# Side-chain replacements in a minibinder against ribosomal protein uL23

The starting design was a helical minibinder of 92 residues, modelled with its second and third helices against large ribosomal subunit protein uL23 from Alkalilimnicola ehrlichii. All structures and binding effects described here were predicted by computation, and none was measured.

Target sequence: MRIERLYEVVRAPHISEKSTLAAEERNEVVFKVAVDARKAEIRQAVEQLFDVKVRDVRTVKMKGKRKRFGRLEGKRPDWKKAYVTLEEGNEIDFLGGAE

Starting design: GLEELERMADVFARRLDRAAEIIYENRKDKKLAAKLKRFYRKAMESFSEALRKLKEARAEKDPRRKQRIMDRIMVLYIRTDLYLMSLQQAAQ

Backbone model:
Amino acid sequence: MRIERLYEVVRAPHISEKSTLAAEERNEVVFKVAVDARKAEIRQAVEQLFDVKVRDVRTVKMKGKRKRFGRLEGKRPDWKKAYVTLEEGNEIDFLGGAE
Amino acid sequence: GLEELERMADVFARRLDRAAEIIYENRKDKKLAAKLKRFYRKAMESFSEALRKLKEARAEKDPRRKQRIMDRIMVLYIRTDLYLMSLQQAAQ
């Protein structure tokens, strides 16, 4: 994968109470990814970024909120959530898991 | 190019300094501080390797090898950025 696309695909870690539990229970890390990112691109990007092997990638497209904030323009961009399950013996310590 | 990677190193160094300040500001919450320190350690590990690779890239004469080293530096910078974002999100 080209380095420019790598930078575009993985946008941010996604930290929530659910993603913390998923990391502890399922060896799963959650990312915000580009809306046009395909599962194969996400697998390749995560493997390249963290030197890990990925077992599975699941994605959900998230709708940006359309609510107004008073008189402000109300649409936030759509985004995609990726649930990345790592192969056994691989981990990414994004959530600062318990030692 | 290499000049941009050097400027990015300065930006990341300042972000790491700010992350150390955030850890200190949260030192009394021991669980949170430990979590922030783990992110900081991971960010420092990848950034330190990026700096070593930056030295290698400066010395490399073969343009193809030099480009491969520079691509690796970008990977390490992206990794550093993601760990720093995790630290910032946890500290909210």

Helix 3 supplied most of the interface. Its Met74, Val75 and Ile78 lay against a helical patch of the target formed by Ile3, Tyr7 and Leu49, while its Arg72 and Arg79 paired with target Asp51. Further along, binder Leu82, Tyr83, Met85 and Gln89 covered target Val10, Ala12, Pro13, Ile15, Phe50 and Phe94. From helix 2, Lys35, Arg38 and Phe39 met the target's C-terminal loop between Asp93 and Gly97.

Each variant was made from the current lead, the best design up to that point, and compared with it.

## Arginine 79 to lysine

Binder Arg79 formed a salt bridge with target Asp51, rested on Phe50 and hydrogen-bonded to the backbone of Leu49. Its replacement by lysine was inferior by the score, and the starting design remained the lead. The variant could not be placed reliably on the target. Since lysine kept the charge, arginine's longer reach and multiple hydrogen-bond donors probably mattered.

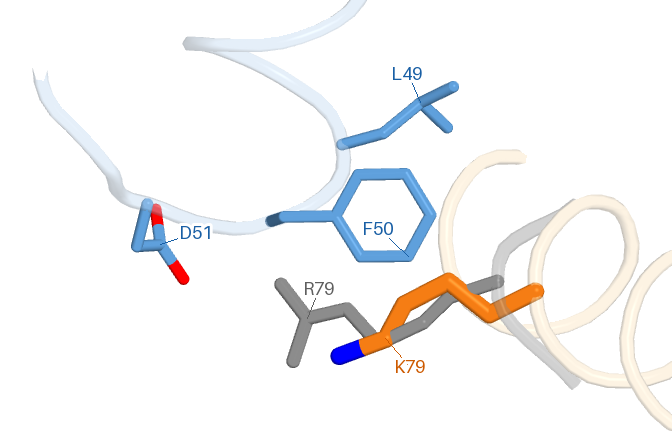
Arginine 79 to lysine, with the old side chain in gray, the new one in orange, and target Leu49, Phe50 and Asp51 in blue. These views use one predicted model apiece and draw its polar contacts as dashes; the text follows the consensus of the predictions, so the two can differ.

## Isoleucine 78 to lysine

Binder Ile78 made nonpolar contact with target Tyr7 and Leu49. Lysine here was strongly favored by the calculation, and the variant became the current lead.

Lys78 kept both contacts and added a hydrogen bond to the backbone of target Val10. Target Tyr7 also formed hydrogen bonds with the binder backbone at positions 74 and 78, and came against binder Met74. The likely explanation was that lysine's hydrocarbon stem preserved the packing while its amino group reached a backbone carbonyl that isoleucine could not satisfy.

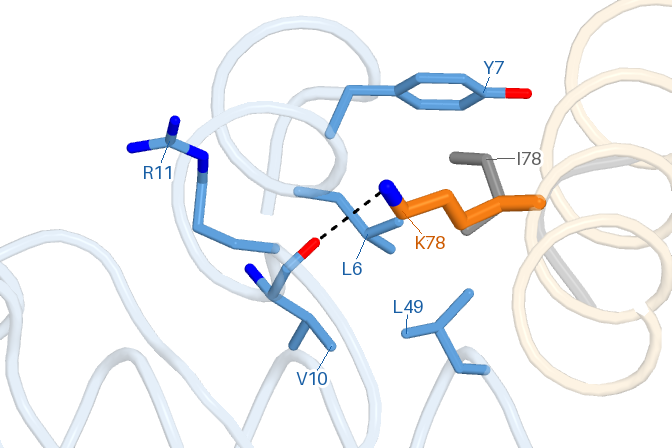
Isoleucine 78 to lysine, beside target Leu6, Tyr7, Val10, Arg11 and Leu49.

## Serine 86 to alanine

Ser86, on binder helix 3, only grazed target Pro13, Ile15 and Phe94. The alanine variant was superior by the score and was carried forward. Ala86 settled against target Pro13 and Ile15. A small methyl group probably suited these nonpolar neighbors better than a hydroxyl, and alanine's preference for helices may have helped.

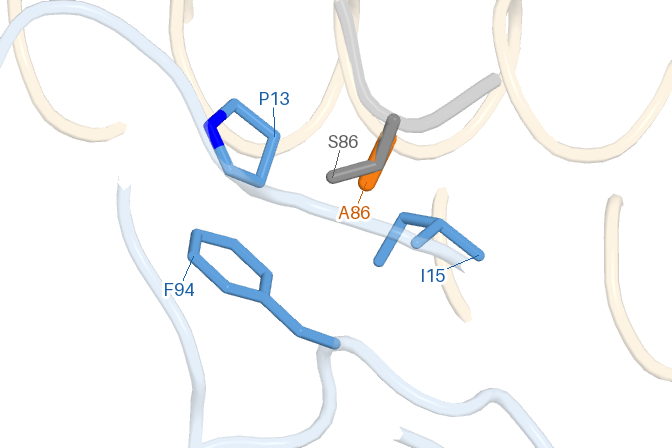
Serine 86 to alanine, with target Pro13, Ile15 and Phe94.

## Aspartate 71 to phenylalanine

Binder Asp71 leaned on target Ile3 from the early part of helix 3. With phenylalanine the score was essentially unchanged, and the replacement was not kept. Phe71 still met Ile3, but binder Val75 lost a contact with target Gln48, and the Lys78 backbone lost its bond to target Tyr7. Any benefit from the nonpolar ring may have been offset by these shifts.

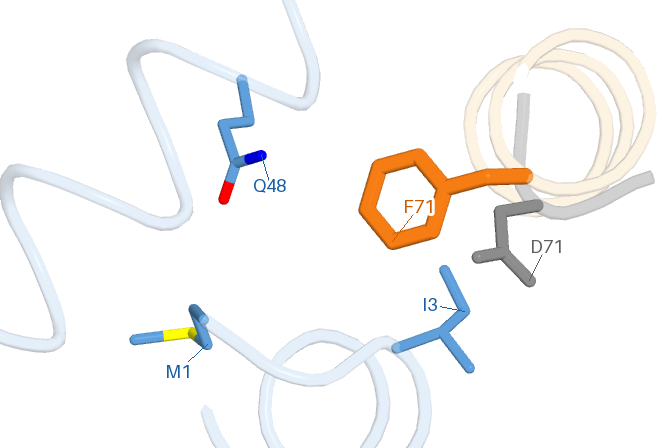
Aspartate 71 to phenylalanine, near target Met1, Ile3 and Gln48.

## Tyrosine 77 to isoleucine

Tyr77 of binder helix 3 had only marginal contact with target Tyr7. The calculation was indifferent to isoleucine, so tyrosine stayed. Ile77 was just as peripheral, which suggested that this position contributed little to predicted binding.

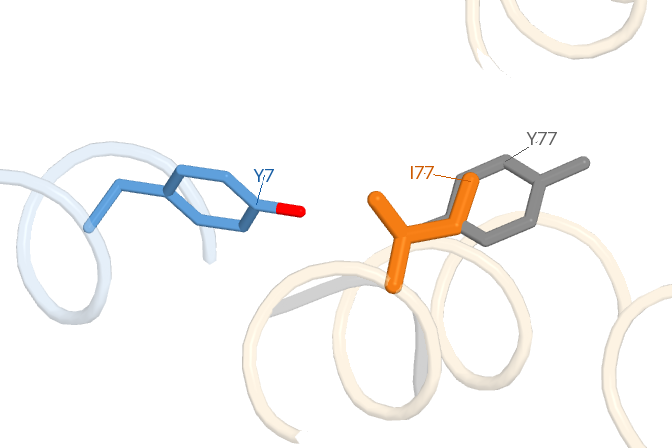
Tyrosine 77 to isoleucine, next to target Tyr7.

## Methionine 85 to tryptophan

Binder Met85 lay across Ala12 and Pro13 on a target strand. Tryptophan was disfavored by the calculation and set aside. It touched the same two residues, but binder Ala86 lost its packing on target Pro13 and Ile15, and binder Gln89 lost its hydrogen bond to the Pro13 backbone. The rigid indole may have held this end of helix 3 away from the target.

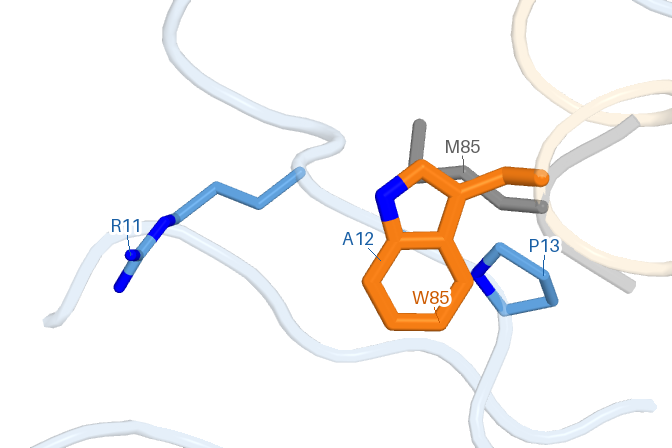
Methionine 85 to tryptophan, alongside target Arg11, Ala12 and Pro13.

## Lysine 42 to asparagine

In the current lead, Lys42 of helix 2 rested against target Asp93. Asparagine proved neither superior nor inferior by the score and was not adopted. The shorter, neutral side chain scarcely reached Asp93, so the original contact was probably dispensable.

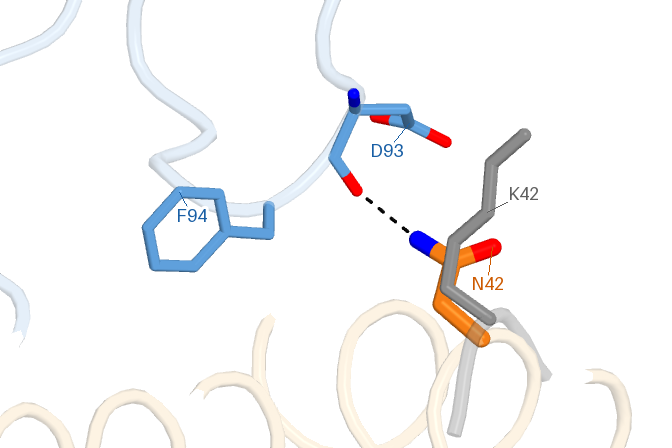
Lysine 42 to asparagine, with target Asp93 and Phe94.

## Arginine 79 to tryptophan

Binder Arg79 still engaged the target's Leu49 backbone, Phe50 ring and Asp51 carboxylate. The tryptophan variant was far inferior by the score, and arginine was retained. No dependable bound arrangement emerged, leaving the new contacts unknown. Together with the lysine result, this suggested that neither charge alone nor a broad flat surface could stand in for the guanidinium group, which offers both along with hydrogen bonding.

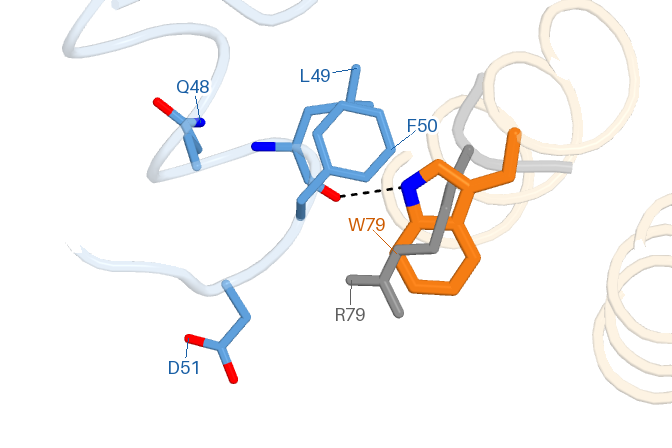
Arginine 79 to tryptophan, with target Gln48, Leu49, Phe50 and Asp51.

## Methionine 74 to valine

Binder Met74 contacted target Ile3 and Tyr7, and its backbone hydrogen-bonded to Tyr7. The calculation disfavored valine, leaving the current lead in place. Val74 touched both residues, but the bonds from the binder backbone at 74 and 78 to Tyr7 disappeared. A short, beta-branched side chain, less suited to a helix, may have disturbed the fit around that tyrosine.

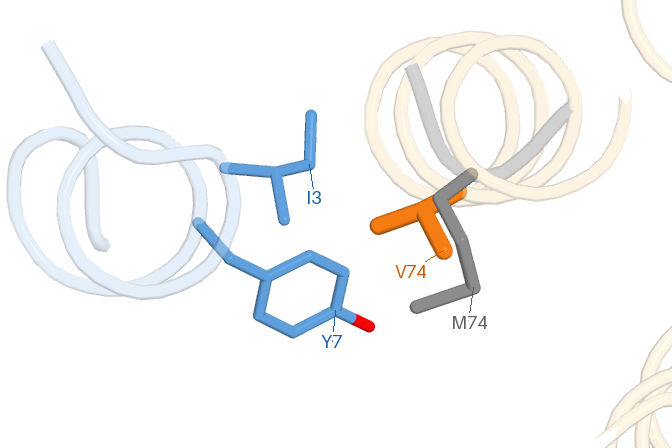
Methionine 74 to valine, facing target Ile3 and Tyr7.

## Phenylalanine 39 to alanine

Phe39, on binder helix 2, pressed against Phe94, Leu95 and Gly96 in the target's C-terminal loop. By the score, alanine was superior, and it joined Lys78 and Ala86 in the current lead.

Ala39 hardly reached target Phe94 and Leu95, while binder Ala90 gained a contact with Leu95. Removing the aromatic ring may have let the loop settle toward helix 3, although the contacts explained the gain only in part.

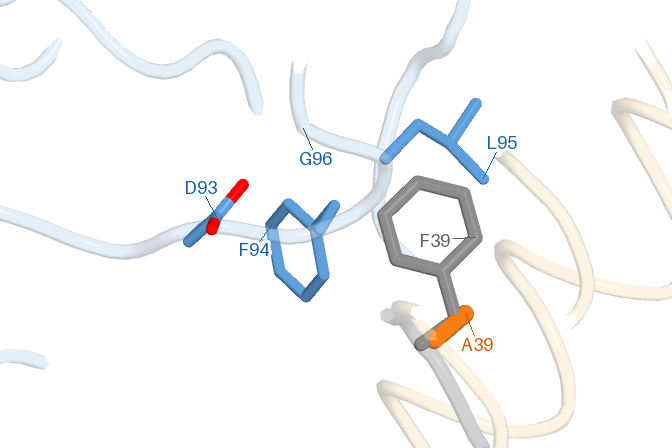
Phenylalanine 39 to alanine, beside target Asp93, Phe94, Leu95 and Gly96.

## Alanine 86 to tryptophan

Binder Ala86 now sat against target Ile15 and Phe94. Replacing it with tryptophan gave a variant inferior by the score, which was dropped. Trp86 reached target Pro13 and Leu95 as well, and binder Lys42 gained contact with target Asp93. However, binder Gln89 lost a hydrogen bond to the Ile15 backbone, and binder Ala90 parted from Leu95. The ring probably crowded a space better suited to a methyl group, despite touching more of the target.

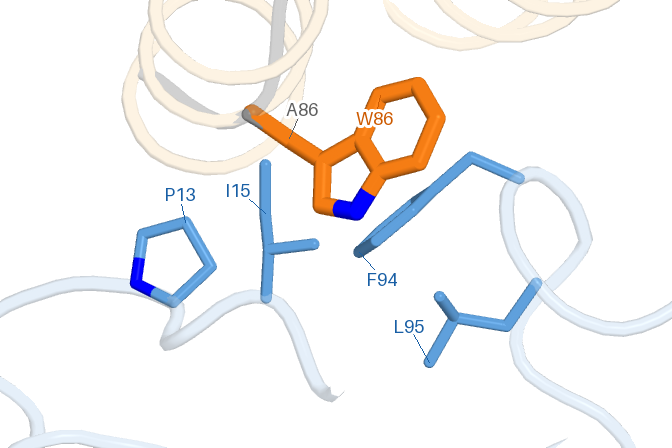
Alanine 86 to tryptophan, among target Pro13, Ile15, Phe94 and Leu95.

## Methionine 74 to phenylalanine

Binder Met74 had retained its packing on target Ile3 and Tyr7 and its backbone bond to Tyr7. Phenylalanine came out about level by the score, and methionine stayed. Phe74 preserved all these interactions, though the Lys78 backbone lost its bond to Tyr7. Set beside valine, this suggested that the site accepted larger nonpolar side chains without beta branching.

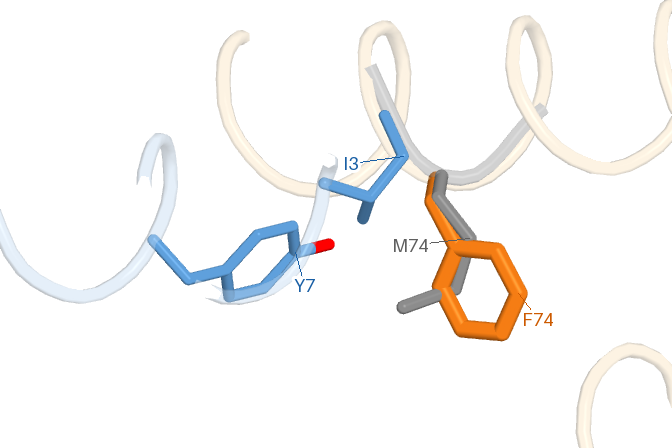
Methionine 74 to phenylalanine, with target Ile3 and Tyr7.

## Lysine 31 to threonine

Lys31 of binder helix 2 brushed Ala98, near the end of the target chain. Threonine was neither favored nor disfavored by the calculation and was not carried forward. It made no persistent target contact, consistent with a position outside the main interface.

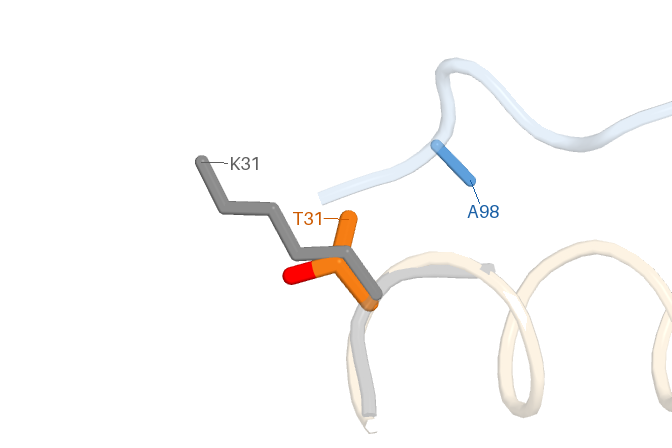
Lysine 31 to threonine, near target Ala98.

## Alanine 39 to leucine

Binder Ala39 was in faint contact with target Phe94 and Leu95. The leucine variant roughly tied with the current lead, which kept alanine. Leu39 packed against target Phe94 and Gly96, and binder Arg38 exchanged its salt bridge with target Asp93 for a bond to the Gly96 backbone and contact with Gly97. Target Ile15 lost its packing with binder Ala86 and its hydrogen bond with Gln89. These changes may have cancelled out, with the loop apparently accommodating leucine more readily than phenylalanine.

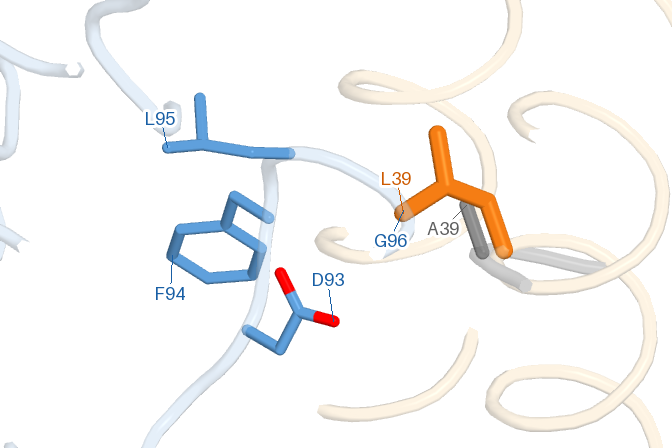
Alanine 39 to leucine, alongside target Asp93, Phe94, Leu95 and Gly96.

## Glutamine 89 to threonine

Near the end of helix 3, binder Gln89 hydrogen-bonded to the backbone of target Pro13 and Ile15 and rested on Ile15. The calculation showed no real preference between it and threonine, so glutamine remained. Thr89 lost both bonds and merely skimmed Ile15, and binder Arg38 lost its salt bridge to target Asp93. The contacts did not explain why these losses were tolerated.

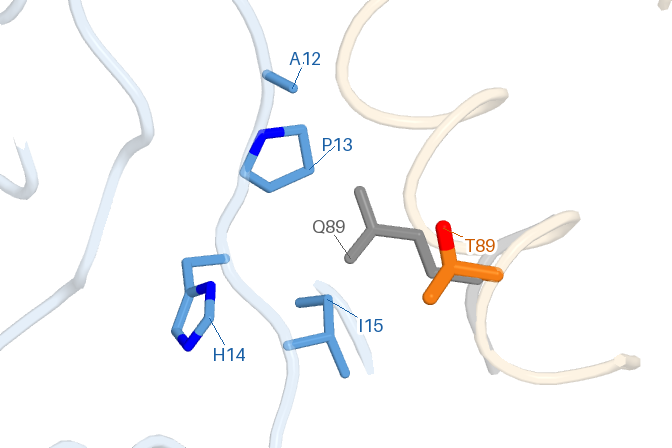
Glutamine 89 to threonine, with target Ala12, Pro13, His14 and Ile15.

## Tyrosine 77 to isoleucine, with Ala39 present

This replacement was repeated in the lead carrying Ala39, where binder Tyr77 still only grazed target Tyr7. Again the score hardly moved, and tyrosine was kept. Ile77 remained at the fringe of Tyr7, supporting a minor role for the position.

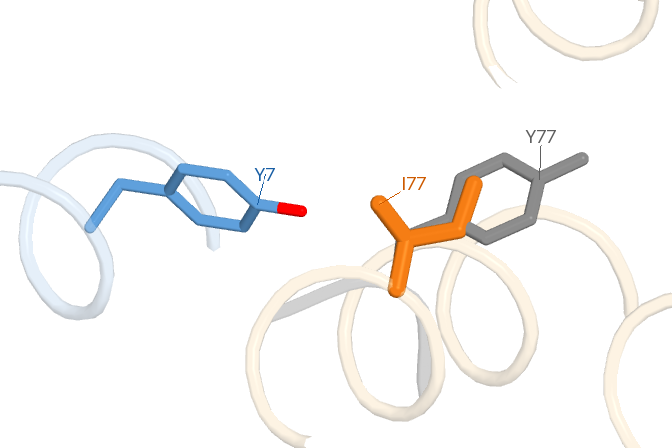
Tyrosine 77 to isoleucine, shown with target Tyr7.

## The final design and what the target favored

The best design carried three replacements: isoleucine 78 to lysine, serine 86 to alanine and phenylalanine 39 to alanine. It was far superior to the starting design by the score, and its interface was predicted with confidence.

Final design: GLEELERMADVFARRLDRAAEIIYENRKDKKLAAKLKRAYRKAMESFSEALRKLKEARAEKDPRRKQRIMDRIMVLYKRTDLYLMALQQAAQ

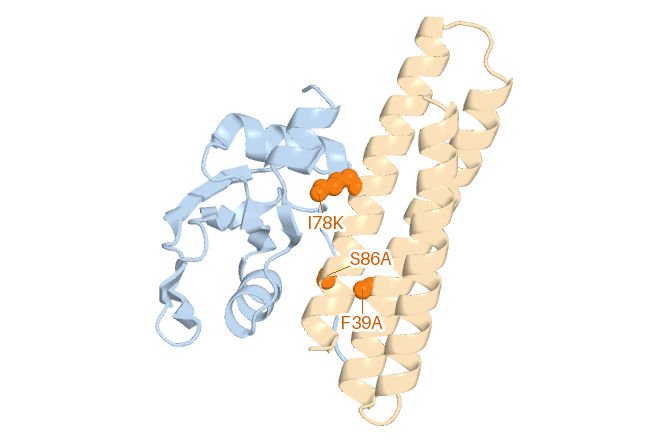
The whole final complex, with the target in pale blue, the binder in pale orange and the side chains that differ from the start as orange spheres.

The predictions favored a binder whose third helix combined nonpolar packing with two long basic side chains that reached the target backbone. These were lysine at 78, lying over target Tyr7 and Leu49 to bond with Val10, and arginine at 79, linking target Leu49, Phe50 and Asp51. Binder Val75, Leu82 and Tyr83 supplied the surrounding packing, and Arg38 and Arg72 added salt bridges, although none of these five was varied.

Elsewhere on the binder, the predictions favored methionine or phenylalanine at 74, flexible methionine at 85, small nonpolar alanine at 86, and alanine or leucine at 39. Positions 31, 42, 71, 77 and 89 tolerated the replacements tried without benefit. The calculations argued against replacing Arg79, even with lysine, and against valine at 74, phenylalanine at 39, and the bulk of tryptophan at 85 or 86.